# Substitutions in a minibinder against a bacterial sugar phosphotransferase

The surface this binder covers, on a bacterial protein-N(Pi)-phosphohistidine--sugar phosphotransferase, combines a leucine-rich helical face, loops bearing tyrosines, and a polar patch of histidines and basic residues. The 63-residue minibinder lies across it mainly with its first two helices. Nothing here was measured; all structures and effects on binding were computed.

Target sequence: MEIPARNILLDINVSDRDDLLHFISDQCKSFGYTDSAKGLYESFIQREAEYSTGLQEGFAIPHAKTDFVKSAQIVYVRLNHPIEWKTYDDKPVTDIFALMVPESGVGTVHLKMLSNLATALLEDDFKKKIRELNDSEKISEYITNEIGVNV

Starting binder sequence: SLTERERRIVSEILLGMLKKMREYLARGGDRNYLRRILKIFMVDYAKVPEDIAMMKEEFKDIL

Computed backbone of the complex, before any changes:
């Protein structure tokens, strides 16, 4: 699976986590990934309520398993200004990897994508490289190479 | 519920992830950060009790 360059959203301004998740859900509707931005947003919120997906060093990995999404997607958002998010290190978030998969689809794709992403985020080189890149084509290629999955 | 093929794929994903987590710890990785990742995965693996049990046993001194 390749991560298209349109899924790389740079220089984004939002006020808080909920505004961010609305923004991602609206973009996914605009891209044709969902027919219901509200349904996708609510799935992100429901998952966050189980256990926060904020990590450390300004990263978060919000994710949704829902039939409101038509296919497996990863969306990367880089914010101009950090937002509050419950994280391990209490630092605000600037870099978001949003994962979404259909609930009725391949049941293992969600876990494979999340595993690849979480293990990449253990590596200082990955975190440093993703922030050094400023071109959406280069970022999408890098993410595809590091965390892309075959479905 | 998962098919038998899907169960095997989930187990392979888990084993690969545990290997990378062991390598992270071996090079002095942050145990508290790893605990957070493990807790996130326990929510997402809730449908596969054997895999949850494996994670808990492997990293019980962290969890």
């Amino acid at each position: 699976m390749e991560i298209p360059a349109r899924n790389i959203l740079l220089d984004i301004n939002v006020s808080d986590r909920d505004d961010l998740l609305h923004f991602i859900s609206d973009q996914c509707k605009s891209f044709g990934y969902t027919d219901s931005a509200k349904g996708l947003y609510e799935s992100f919120i429901q998952r966050e309520a189980e256990y926060s997906t904020g990590l450390q060093e300004g990263f978060a990995i919000p994710h949704a398993k829902t039939d409101f999404v038509k296919s497996a997607q990863i969306v990367y958002v880089r914010l101009n200004h950090p937002i509050e998010w419950k994280t391990y290190d209490d630092k605000p978030v600037t870099d978001i990897f949003a994962l979404m998969v259909p609930e009725s689809g391949v049941g293992t794709v969600h876990l494979k994508m999340l595993s690849n992403l979480a293990t990449a985020l253990l590596e200082d080189d990955f975190k440093k490289k993703i922030r050094e890149l400023n071109d959406s084509e280069k970022i999408s290629e890098y993410i595809t190479n590091e965390i892309g999955v075959n479905v | 519920s998962l098919t038998e093929r899907e169960r095997r794929i989930v187990s392979e994903i888990l084993l690969g992830m545990l290997k990378k987590m062991r390598e992270y710890l071996a090079r002095g990785g942050d145990r508290n950060y790893l605990r957070r990742i493990l807790k996130i995965f326990m929510v997402d693996y809730a449908k596969v009790p054997e895999d949850i049990a494996m994670m808990k046993e492997e990293f019980k001194d962290i969890l």

Each variant was made from, and compared with, the parent sequence, meaning the best design up to that point.

## I9->W

Binder I9, in helix 1, rested against target T108. Our model suggested that I9->W did not affect recognition of the target, so I9 stayed. Tryptophan met the same threonine, and its extra bulk apparently found nothing more to hold.

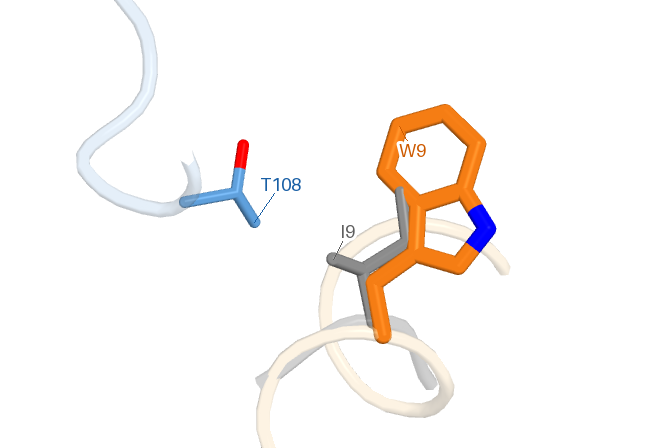
I9->W beside target T108, with the old side chain gray, the new one orange and target residues blue. Each close-up shows one of several predicted models, with close polar atoms joined by dashes; the discussion ignores those that don't recur across predictions.

## K20->G, I40->V and F41->A

Binder K20, in helix 1, touched target T119. In helix 2, I40 met target Y51 and T53, and F41 covered target L114, S115 and A118. The predicted result of shortening all three was a large loss relative to the parent sequence.

G20 and A41 only grazed target L122 and L114, respectively, while V40 kept target Y51 and made a backbone hydrogen bond to target R47. Lost nonpolar packing and glycine's poor helix propensity were plausible causes, though they could not be separated.

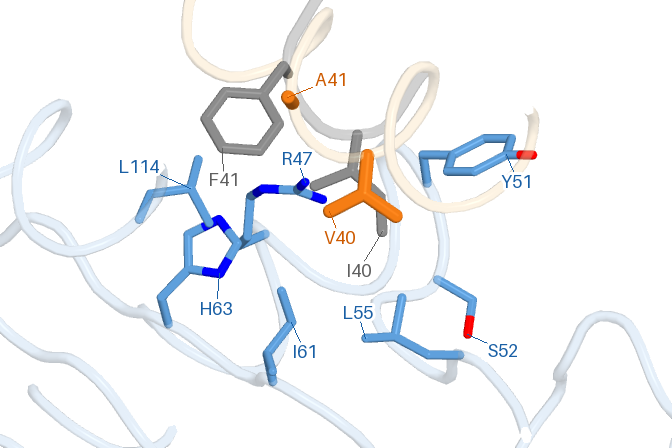
I40->V and F41->A with target R47, Y51, H63 and L114 among the residues drawn.

## Y33->I

Binder Y33, in helix 2, lay among target L55, Q56, Y88 and L122 and hydrogen-bonded to the backbone of target L121. The Y33->I variant was predicted to be a stronger binder and became the parent sequence.

Isoleucine retained target L55, Q56 and Y88, while binder L34 gained target L122 and binder I37 gained target A118. The smaller side chain may have let its neighbors settle closer, outweighing the lost hydrogen bond.

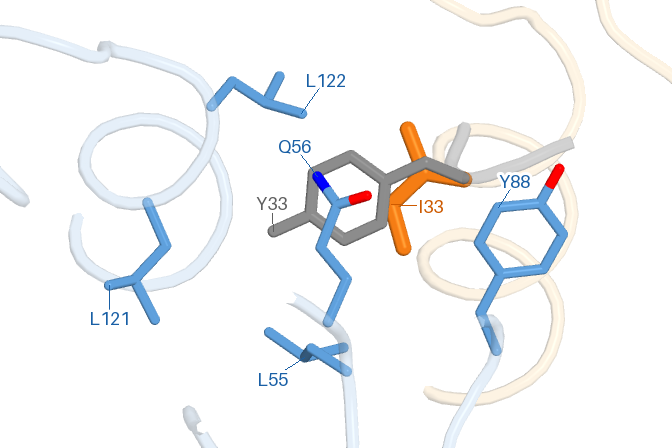
Y33->I with target L55, Q56, Y88, L121 and L122.

## V10->L, R27->G and R36->M

In binder helix 1, V10 touched target L111, and R27 formed a salt bridge with target E123. R36, in helix 2, lay against target Y51, T87 and Y88, hydrogen-bonding to that Y51 and the target backbone at S52, G54 and K86. The computed effect of these substitutions on binding was strongly detrimental.

L10 added target T108, but G27 lost the salt bridge, and M36 met target L55 and Y88 without hydrogen bonds. The polar losses probably mattered, although no single substitution could be blamed.

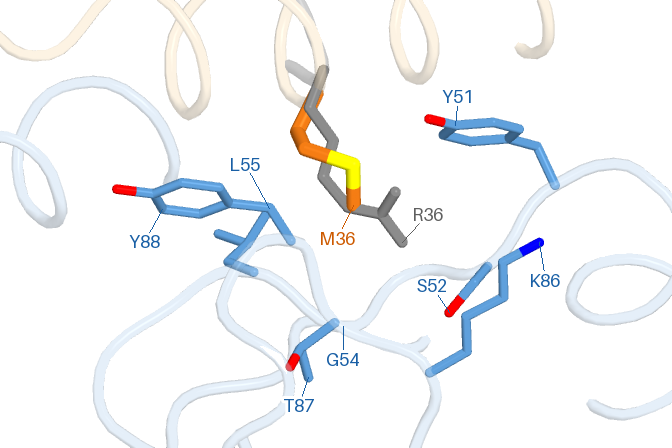
R36->M with target Y51, S52, G54, L55, K86, T87 and Y88.

## L34->V

Binder L34, in helix 2, leaned on target L122. In the prediction, L34->V amounted to a neutral change, and leucine was retained. Valine made no lasting target contact, suggesting that this one was dispensable.

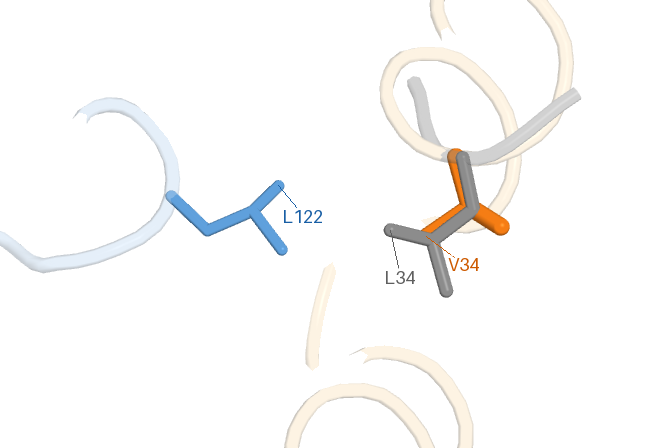
L34->V near target L122.

## Y24->R

Binder Y24, in helix 1, also sat against target L122. Our model suggested that Y24->R severely hindered recognition. Arginine exchanged that contact for a salt bridge with target E123, and the ion pair was apparently a poor replacement for a ring covering leucine.

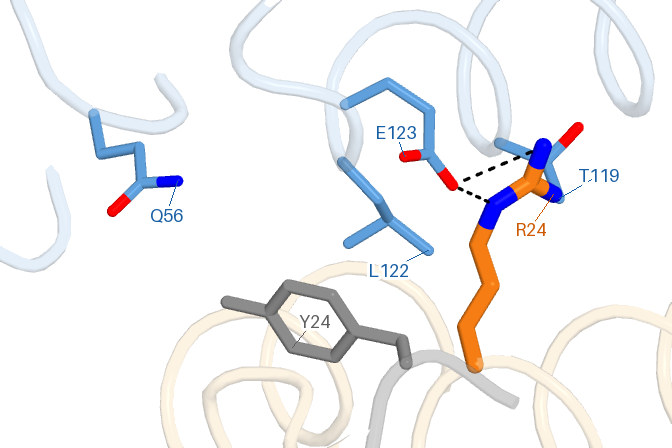
Y24->R with target Q56, T119, L122 and E123.

## K20->Y

Binder K20 ran alongside target T119. Modelled binding for K20->Y showed a loss relative to the parent sequence. Yet tyrosine kept that contact, reached target L122 and hydrogen-bonded to target E123, so the contacts did not explain the result.

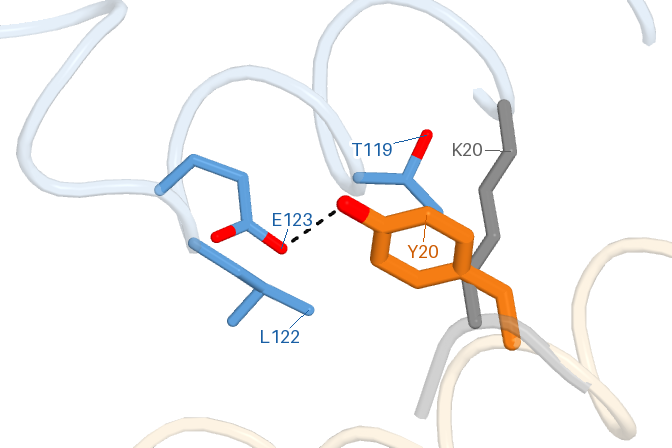
K20->Y with target T119, L122 and E123.

## Y24->M

Here methionine replaced the binder's Y24 ring over target L122. This variant was predicted to be a much weaker binder. M24 still touched the leucine, but binder I33 lost target Y88 and binder I40 lost target T53. Hydrophobicity alone seemed insufficient; a flat, rigid ring may help seat the binder.

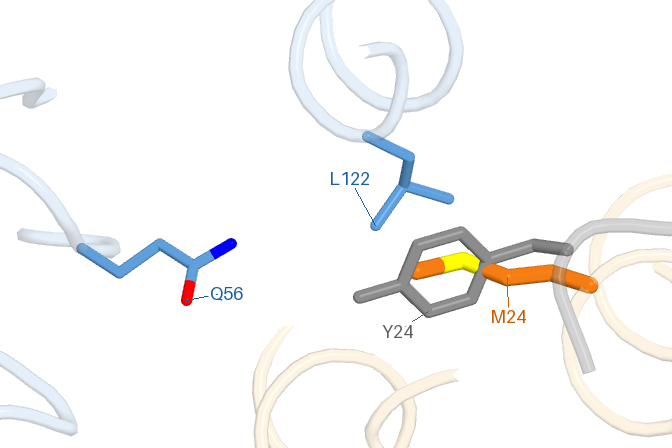
Y24->M with target Q56 and L122.

## L18->H, R36->Y and F41->I

Binder L18, in helix 1, had no persistent target contact. R36 held its hydrogen-bond network in the target's loops, and F41 covered target L111, L114, S115 and A118. The combined effect on predicted binding was favorable, and all three substitutions were carried forward.

H18 stayed off the interface. Y36 nestled among target Y51, L55 and Y88, keeping the hydrogen bond to the target's G54 backbone, while I41 touched only target L114. These sparser contacts offered no clear explanation, and no substitution could take sole credit.

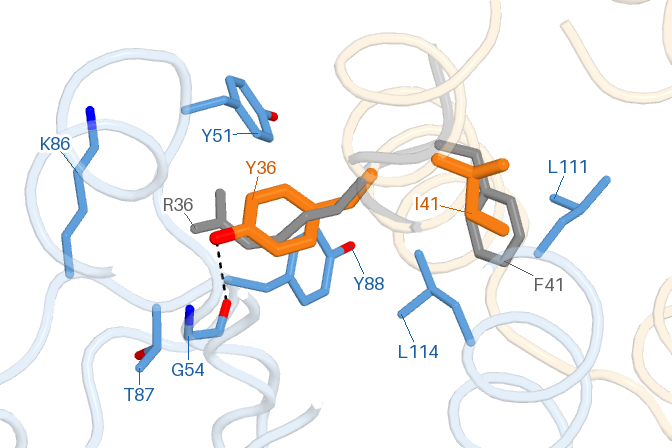
R36->Y and F41->I with target Y51, G54, K86, T87, Y88, L111 and L114.

## M17->W, Y36->N and I41->Y

Binder M17, in helix 1, met target S115, Y36 sat among target Y51, G54, L55 and Y88, and I41 touched target L114. Together, the substitutions were a major setback in the model.

W17 kept target S115, and Y41 added target L111. N36 hydrogen-bonded to target Y51 but lost target G54 and L55, and binder D30 lost its hydrogen bond to target Y88. Asparagine may have underfilled its site, or the larger rings may have crowded theirs.

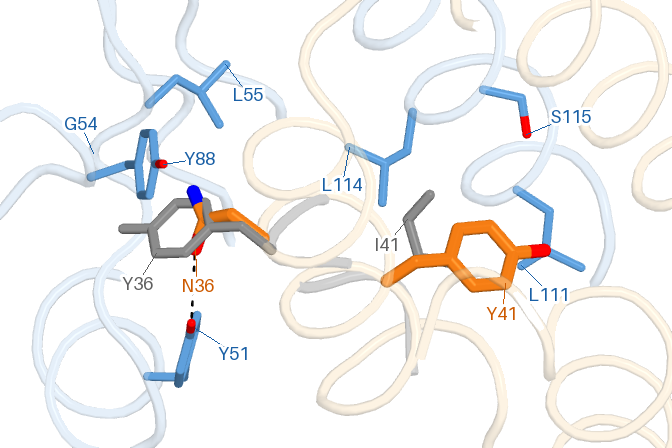
Y36->N and I41->Y with target Y51, G54, L55, Y88, L111, L114 and S115.

## I41->R

Binder I41 made a nonpolar contact with target L114. Our model suggested that I41->R greatly impaired recognition. Arginine only brushed target L111 and L114, the binder shifted on the surface, and its Y36 and I40 lost their hydrogen bonds to the target. A charge was probably poorly accommodated among these leucines.

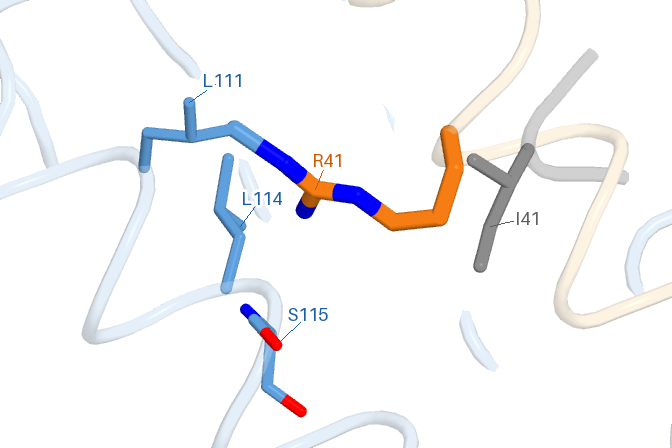
I41->R with target L111, L114 and S115.

## Y24->F

This substitution removed only the hydroxyl from the binder ring lying on target L122. Predicted binding was on a par with the parent sequence, which kept Y24. Phenylalanine preserved the contact. Taken with arginine and methionine, this pointed to the aromatic ring as the important feature.

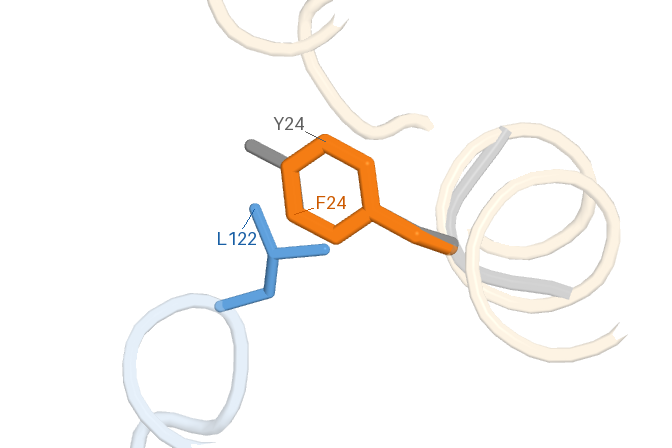
Y24->F beside target L122.

## D51->I

Binder D51, in helix 3, had no regular partner on the target. The D51->I variant was expected to bind more strongly and became the parent sequence.

Isoleucine merely skimmed target G107, but binder D44 gained hydrogen bonds to target H110 and, through its backbone, target K65. Binder Y45 also bonded to the target's V106 backbone, while binder K47 lost a salt bridge with target E50. The benefit was probably indirect, through better seating of the end of helix 2.

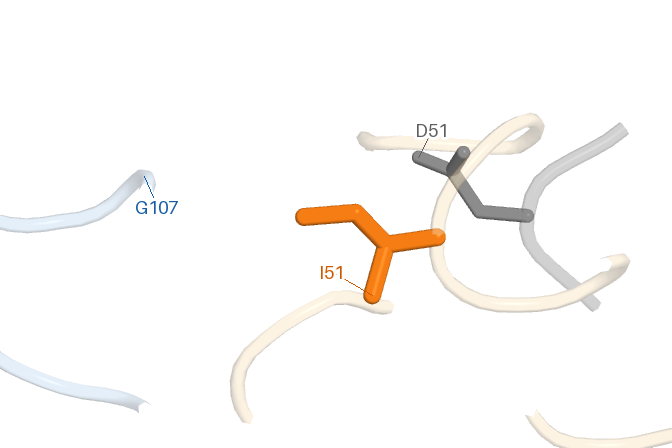
D51->I near target G107.

## V10->I

Binder V10 rested on target L111. The computed effect of V10->I on binding was neutral, so valine remained. Isoleucine also reached target T108, but that extra contact seemed to be worth little.

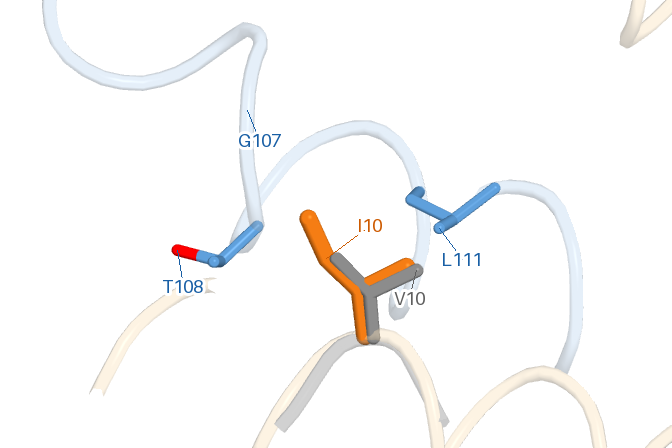
V10->I with target G107, T108 and L111.

## I37->V

Binder I37, in helix 2, abutted target L122. I37->V came out as a neutral change in the model and was not kept. Valine made only glancing contact with target L55 and A118, while binder I33 took up target L122, perhaps compensating.

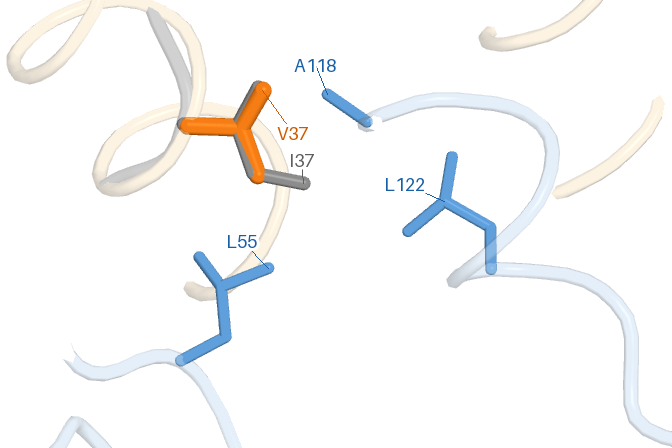
I37->V with target L55, A118 and L122.

## Y36->R

Binder Y36 lay among target Y51, L55 and Y88 and bonded to the target's G54 backbone. Our model suggested that Y36->R left recognition essentially unchanged, and tyrosine stayed.

Arginine recovered its hydrogen bonds to target Y51, S52, G54 and K86, although binder Y45 lost its bond to target V106. Either side chain apparently suited these loops, hinting that the earlier triple substitution owed its gain more to L18->H, F41->I or both.

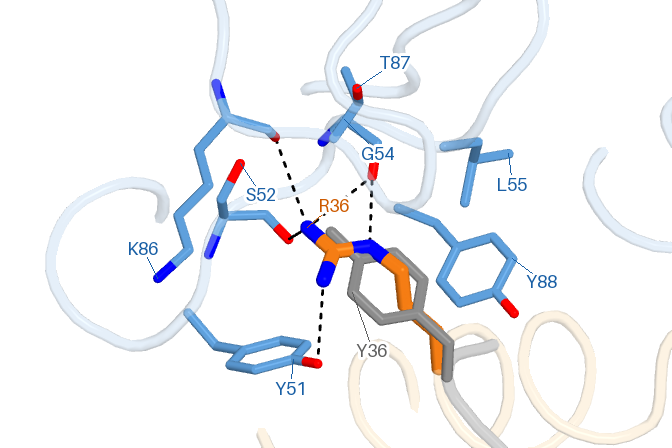
Y36->R with target Y51, S52, G54, L55, K86, T87 and Y88.

## The final design: L18->H, Y33->I, R36->Y, F41->I and D51->I

The best design overall was the parent sequence established by D51->I. It was predicted to bind far better than the start, with a confidently modelled interface.

Final binder sequence: SLTERERRIVSEILLGMHKKMREYLARGGDRNILRYILKIIMVDYAKVPEIIAMMKEEFKDIL

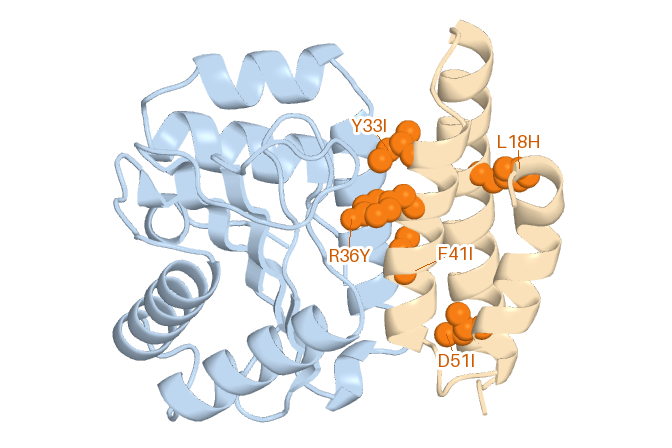
The whole final complex, with the target pale blue, the binder pale orange and side chains differing from the start as orange spheres.

The predictions favored a largely nonpolar face against the target's helix, with binder V10, I13 and M17 along the stretch from target L111 to T119. They favored an aromatic ring at binder position 24 over target L122, isoleucine over tyrosine at 33, and a hydrophobic residue such as isoleucine at 41 against target L114. Binder position 36 did best with tyrosine or arginine, which could both lie against the target's loop tyrosines and hydrogen-bond to its backbone. Binder D44 and Y45, never varied, engaged the region around target H110, apparently helped by isoleucine rather than aspartate at binder position 51.

Binder positions 9, 10, 34 and 37 tolerated the nonpolar alternatives tried. The predictions argued against arginine at 24 or 41, methionine at 24 and tyrosine at 20. Less certainly, because these came in combinations, they also disfavored glycine in helix 1, methionine or asparagine at 36, and alanine or tyrosine at 41.